The target is protein-lysine N-methyltransferase EEF2KMT isoform X1 from Nicrophorus vespilloides.

Target sequence: MCDKQLEVIKKQFFCGVPVTEIDWKDFLEHLSWEDQELFIQQTVDSSDNILHPLRVSYQKAFVKYVLDRLGTSEAVHDVVYNAFGRLVATPNTGDSFKHYRVSEQLNLILKENANFISEGTTGLCTWQAGIALAEWCVQNQEIFKGKTLHLAQKLRKS

Starting antibody Fv, numbered sequentially along each chain: VH: EVQLQQSGAELVRPGASVKLSCTASGFTVTNNPMHWVKQRPEQGLEWIGRIYLRLGRIEYDPSFQGKATITADTSSNTAYLELSSLTSEDTAVYYCTRIKWRVKYLDVYWGQGTSVTVSS VL: DIQMTQSPASLSASVGETVTITCRASGNIKNFLAWYQQKQGKSPQLLVYNTNKLADGVPSRFSGSGSGTQYSLKINSLQPEDFGSYYCQHITPRGPLTFGGGTKLEVK

Every structure and binding effect described here is computed, and none is measured.

Carrying heavy-chain R102V in CDR-H3, the binder is predicted to bind better than the starting design. Arg102 lies against target His30 and hydrogen-bonds to its backbone. Valine gives up that bond but touches both His30 and Ser32 of the target, while heavy-chain Lys100 loses its salt bridge to target Asp35. A compact side chain may fit this stretch well enough to outweigh the polar losses. The mutant becomes the incumbent, the design on which further mutations are made.

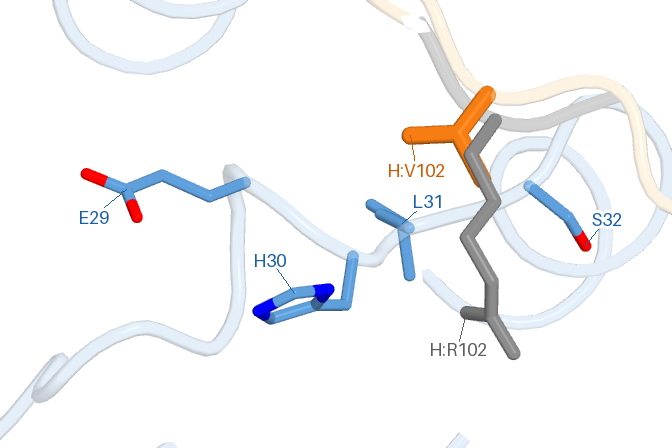
Heavy-chain R102V beside target Glu29, His30, Leu31 and Ser32, with the old side chain gray, the new one orange and target residues blue. Throughout, dashed lines are the polar contacts of just the one model drawn; the text counts only contacts that most of the models share.

When heavy-chain K100W is applied, binding should persist essentially unchanged. Tryptophan rests against target Ser32 just as lysine does, so the extra bulk appears to add little. In CDR-H2, Arg54 gains a salt bridge to target Asp35, and Leu55 shifts from target Glu37 to Glu34. The incumbent keeps Lys100.

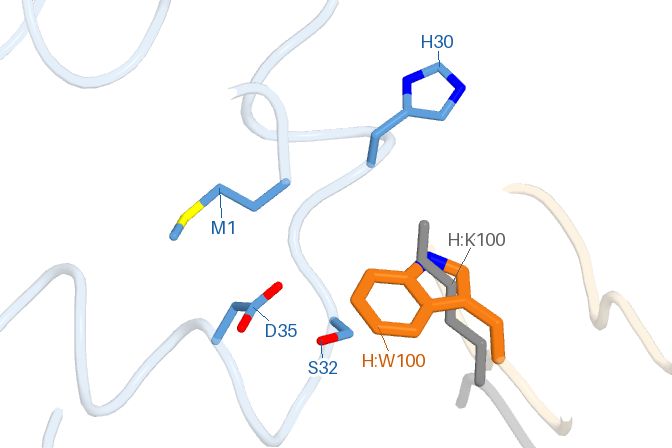
Heavy-chain K100W near target His30, Ser32 and Asp35.

The next mutation is heavy-chain P33T, in CDR-H1, and predicted affinity improves. Proline only leans on target Glu34, whereas threonine hydrogen-bonds to it. Heavy-chain Lys100 also gains a hydrogen bond to the backbone of target His30. Placing a donor beside the glutamate, where proline has none, plausibly explains the gain. Thr33 is carried forward.

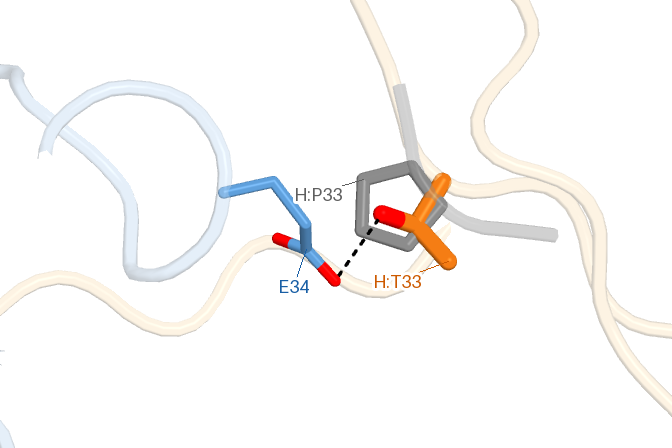
Heavy-chain P33T beside target Glu34.

With light-chain R94K in CDR-L3, the binder is expected to match the incumbent. Lysine preserves the contact with target Trp33 but drops arginine's salt bridge to target Asp78, which suggests that this bridge contributes little on balance. Arg94 stays.

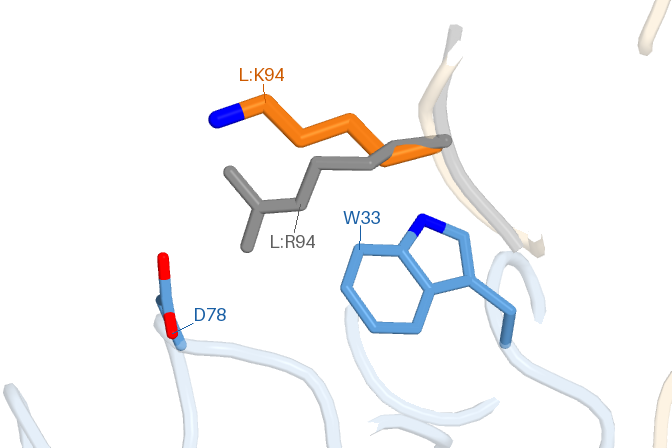
Light-chain R94K with target Trp33 and Asp78.

When heavy-chain L55W is introduced in CDR-H2, modelled binding weakens. Leucine sits against target Glu37 and Leu38. Tryptophan keeps these contacts, hydrogen-bonds to Glu37 and reaches target Gln41. However, heavy-chain Arg54 loses its salt bridge to target Asp3, and heavy-chain Lys100 loses its bond to the target His30 backbone. The large ring seems to win local contacts by disturbing the wider fit, and Leu55 is retained.

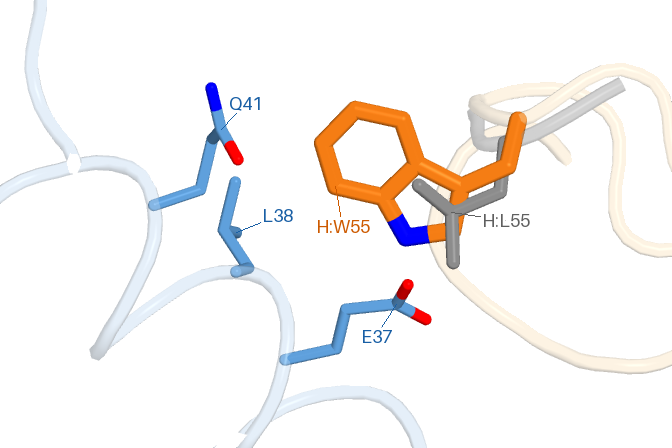
Heavy-chain L55W near target Glu37, Leu38 and Gln41, with the old binder laid onto the new pose.

For heavy-chain V103P, predicted affinity is maintained. This CDR-H3 position exchanges a contact with target Ala75 for one with target Leu70, apparently an even trade between nonpolar partners. The incumbent stands.

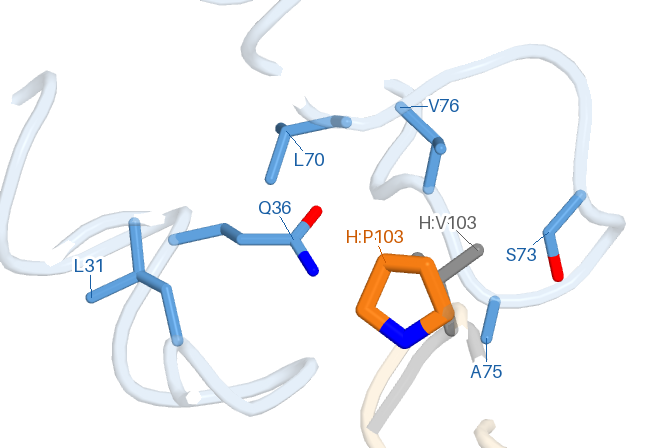
Heavy-chain V103P among target Leu70, Ser73, Ala75 and Val76.

Carrying heavy-chain R57I+V102Q, the binder is predicted to be severely impaired. In the incumbent, Arg57 of CDR-H2 forms a salt bridge with target Glu37, and Val102 touches target His30. The mutant cannot be placed reliably on the target, so its contacts are unknown. Losing the charge pair or putting a polar amide in place of valine could each be responsible, and neither mutation is kept.

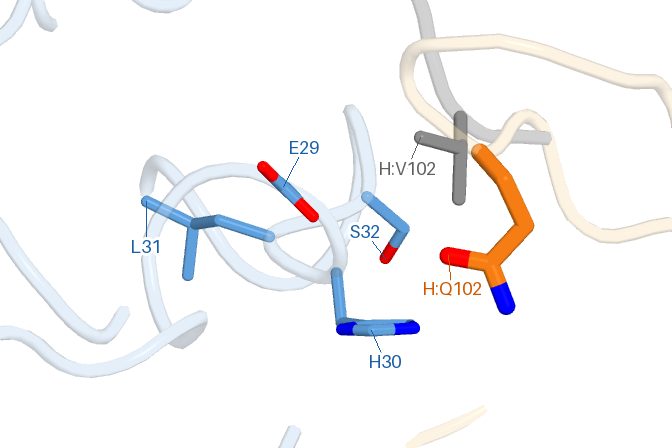
Heavy-chain V102Q near target Glu29, His30, Leu31 and Ser32.

When light-chain P93K is applied, computed binding stays about the same. Proline in CDR-L3 contacts target Trp33 and Ala75. Lysine keeps the former contact and forms salt bridges with target Glu74 and Asp78. Light-chain Phe32 takes up target Ala75, and heavy-chain Arg50 pairs with target Glu34. The new charge pairs may only repay the cost of shedding water and immobilizing flexible side chains. Pro93 remains.

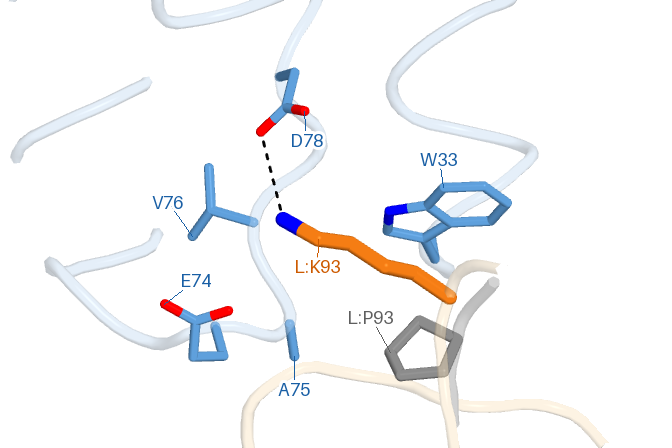
Light-chain P93K with target Trp33, Glu74, Ala75 and Asp78.

The next mutant is heavy-chain Y52D+V103Q, and predicted affinity falls sharply. Tyr52 of CDR-H2 ordinarily lies against target Glu34 and hydrogen-bonds to target Asp35, while Val103 meets target Ala75. No dependable bound arrangement emerges for the mutant. Aspartate would probably be repelled by those acidic residues, but its effect cannot be separated from that of glutamine. Both are discarded.

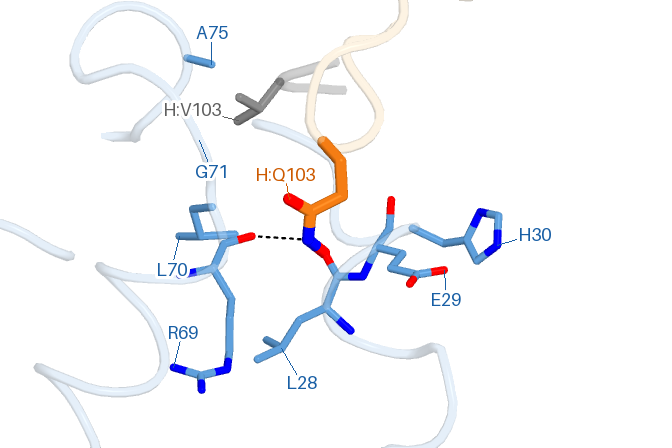
Heavy-chain V103Q near target His30, Arg69, Leu70 and Ala75.

Bearing heavy-chain R54H, the binder is expected to bind far less well than the incumbent. Arg54 forms a salt bridge with target Asp3 and lies along target Leu38. Histidine is shorter and mostly uncharged, so it probably cannot fill both roles, although the modelled complex is too uncertain to show its contacts. Arg54 is retained.

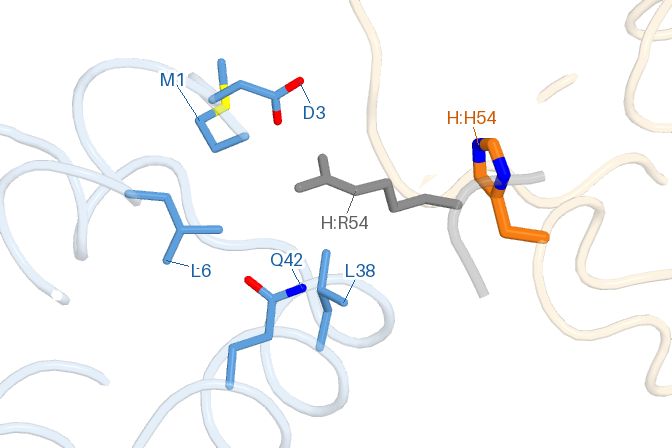
Heavy-chain R54H with target Asp3, Leu6, Leu38 and Gln42.

When heavy-chain W101F is made in CDR-H3, binding is predicted to strengthen. Both residues make a backbone-to-backbone hydrogen bond with target Trp33, and phenylalanine loses tryptophan's contact with target Ala75 at this stage. The smaller ring may be easier to accommodate, but the contacts do not explain the gain. Phe101 joins the incumbent.

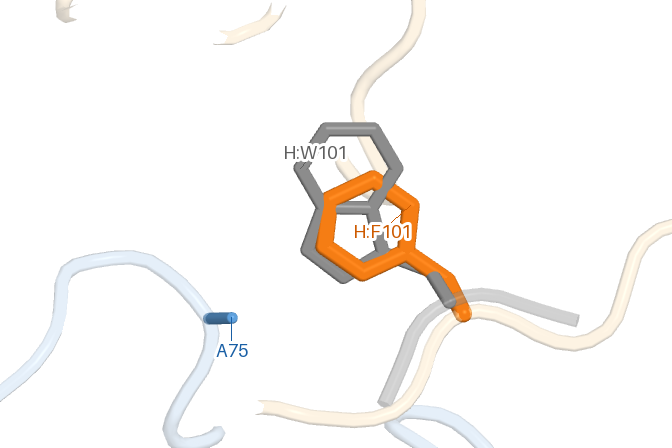
Heavy-chain W101F beside target Ala75.

For heavy-chain Y105S, computed affinity worsens. This CDR-H3 tyrosine both rests against target His30 and hydrogen-bonds to it, whereas serine makes no lasting contact. A hydroxyl without the ring's reach and surface appears insufficient, and Tyr105 stays.

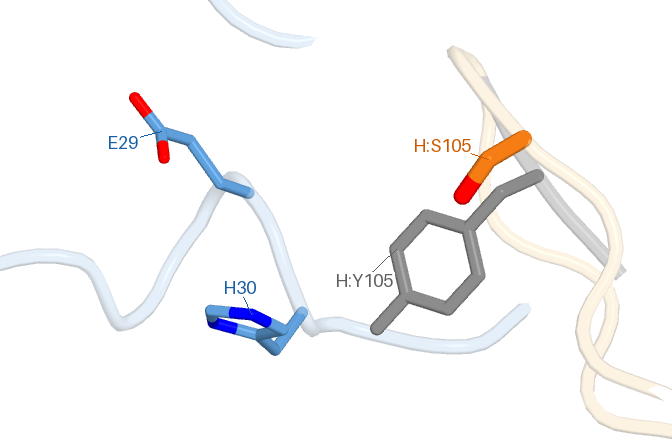
Heavy-chain Y105S near target Glu29 and His30.

Carrying heavy-chain V103P+K104R, the binder improves on the incumbent in predicted binding. Pro103 trades valine's contact with target Ala75 for target Leu70 and Val76, and adds a backbone hydrogen bond to target Ser73. Arg104 just grazes target Arg69, where lysine has no stable partner. Heavy-chain Leu55 leaves target Leu38, and light-chain Lys30 loses its salt bridge to target Glu74. Since proline alone is neutral in an earlier background, the gain may depend on Arg104, on the pairing or on the nearby Phe101. Both mutations are carried forward.

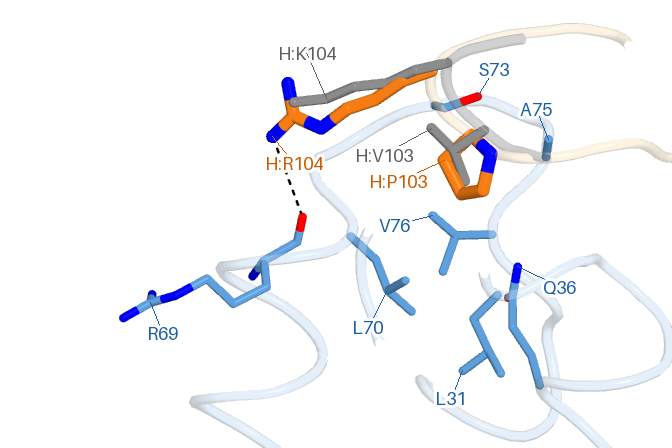
Heavy-chain V103P+K104R among target Arg69, Leu70, Ser73, Ala75 and Val76.

When heavy-chain K100L+Y105N is applied, binding is expected to weaken. Leu100 keeps only a trace of lysine's contact with target Ser32, and Asn105 loses tyrosine's hold on target His30. Heavy-chain Arg57 switches from target Glu37 to Glu34, and heavy-chain Pro103 leaves target Val76. The serine mutant points to the missing tyrosine as a cause, though leucine may contribute. Neither mutation is adopted.

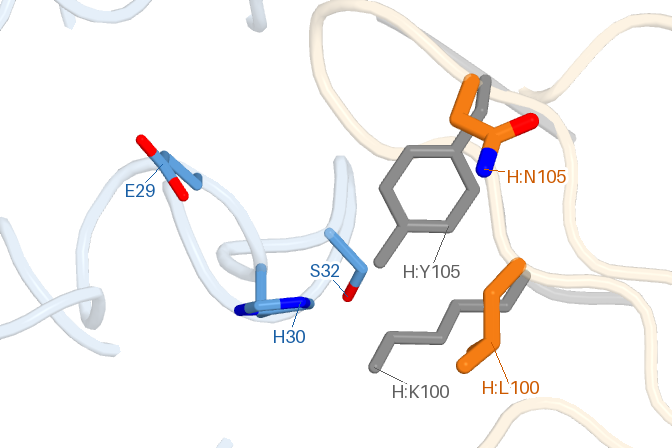
Heavy-chain K100L+Y105N with target Glu29, His30 and Ser32.

With heavy-chain Y105Q alone, predicted affinity drops steeply. Glutamine also fails to engage target His30, and heavy-chain Pro103 again loses target Val76. Serine, asparagine and glutamine can all form hydrogen bonds, so the aromatic ring is probably what they lack. The contacts do not show why glutamine costs so much. Tyr105 is kept.

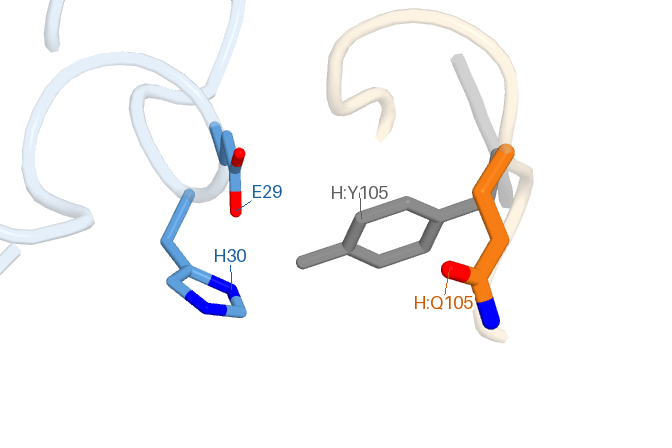
Heavy-chain Y105Q near target Glu29 and His30.

Carrying light-chain I91T+T92H in CDR-L3, the binder is modelled to bind better than the incumbent. Neither original residue engages the target consistently, nor does the new Thr91. His92, however, lies against target Trp33 and hydrogen-bonds to the backbone of target Glu74. Heavy-chain Thr33, Leu55 and Phe101 gain packing against target Glu34, Leu38 and Trp33, respectively. In exchange, heavy-chain Pro103 leaves target Leu70 and Val76, and light-chain Arg94 loses a bond to the Glu74 backbone. Histidine offers the more visible explanation, but the pair does not isolate it. Both mutations are kept.

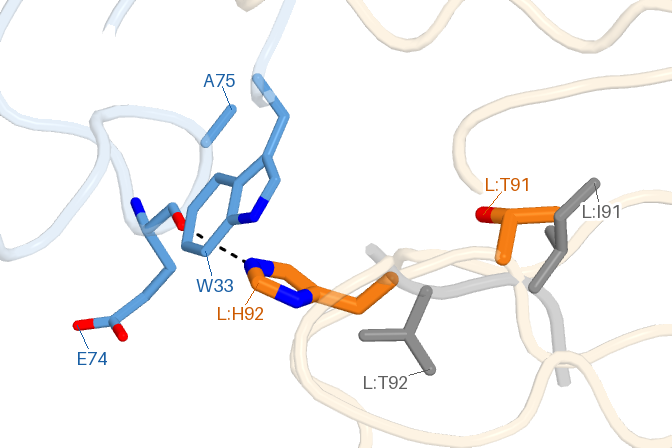
Light-chain I91T+T92H with target Trp33, Glu74 and Ala75.

When light-chain H92M is applied, binding is predicted to weaken greatly. Methionine merely brushes target Glu74, losing histidine's hydrogen bond and its contact with target Trp33. Heavy-chain Phe101 also loses its packing against Trp33, and light-chain Arg94 regains the Glu74 backbone bond without making up the loss. This supports a preference for a ring that can both pack and hydrogen-bond, so His92 stays.

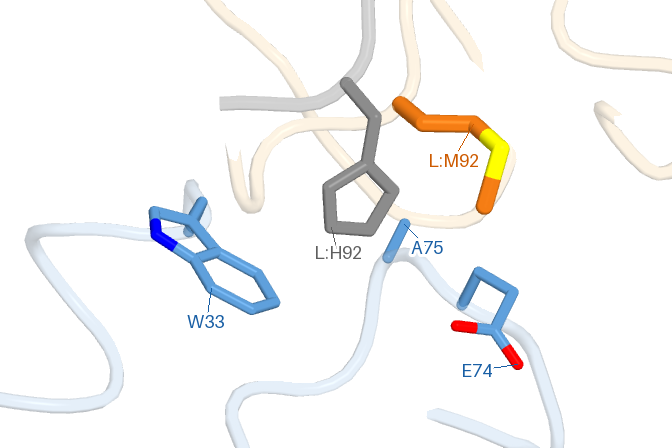
Light-chain H92M with target Trp33, Glu74 and Ala75.

The best design overall carries heavy-chain P33T+W101F+V103P+K104R together with heavy-chain R102V and light-chain I91T+T92H. Its interface is modelled with confidence, and it is predicted to bind far better than the starting antibody.

Final sequence: VH: EVQLQQSGAELVRPGASVKLSCTASGFTVTNNTMHWVKQRPEQGLEWIGRIYLRLGRIEYDPSFQGKATITADTSSNTAYLELSSLTSEDTAVYYCTRIKFVPRYLDVYWGQGTSVTVSS VL: DIQMTQSPASLSASVGETVTITCRASGNIKNFLAWYQQKQGKSPQLLVYNTNKLADGVPSRFSGSGSGTQYSLKINSLQPEDFGSYYCQHTHPRGPLTFGGGTKLEVK

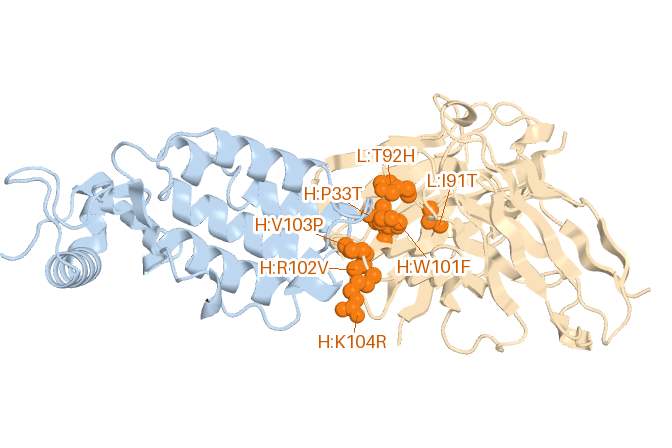
The whole final complex, with the target pale blue, the binder pale orange and side chains that differ from the start as orange spheres.

The predictions favor a binder that meets the target's acidic residues with positive charges and hydrogen-bond donors. Heavy-chain Arg54 and Asn31 face target Asp3, heavy-chain Thr33 and Tyr52 face target Glu34 and Asp35, and heavy-chain Arg57 faces target Glu37, with a moderately sized Leu55 beside it. Along target His30 to Trp33, they favor rings and compact nonpolar side chains: heavy-chain Tyr105 and Val102 at His30, and heavy-chain Phe101 and light-chain His92 at Trp33. Heavy-chain Pro103 with Arg104 is favored as a pair.

Heavy-chain position 100 and light-chain positions 93 and 94 tolerate the single mutations tried, and extra salt bridges do not by themselves raise predicted affinity. The predictions argue against histidine at heavy-chain 54, tryptophan at heavy-chain 55, nonaromatic polar residues at heavy-chain 105 and methionine at light-chain 92. They also disfavor heavy-chain R57I+V102Q and Y52D+V103Q, though the share of each mutation in those pairs is unresolved.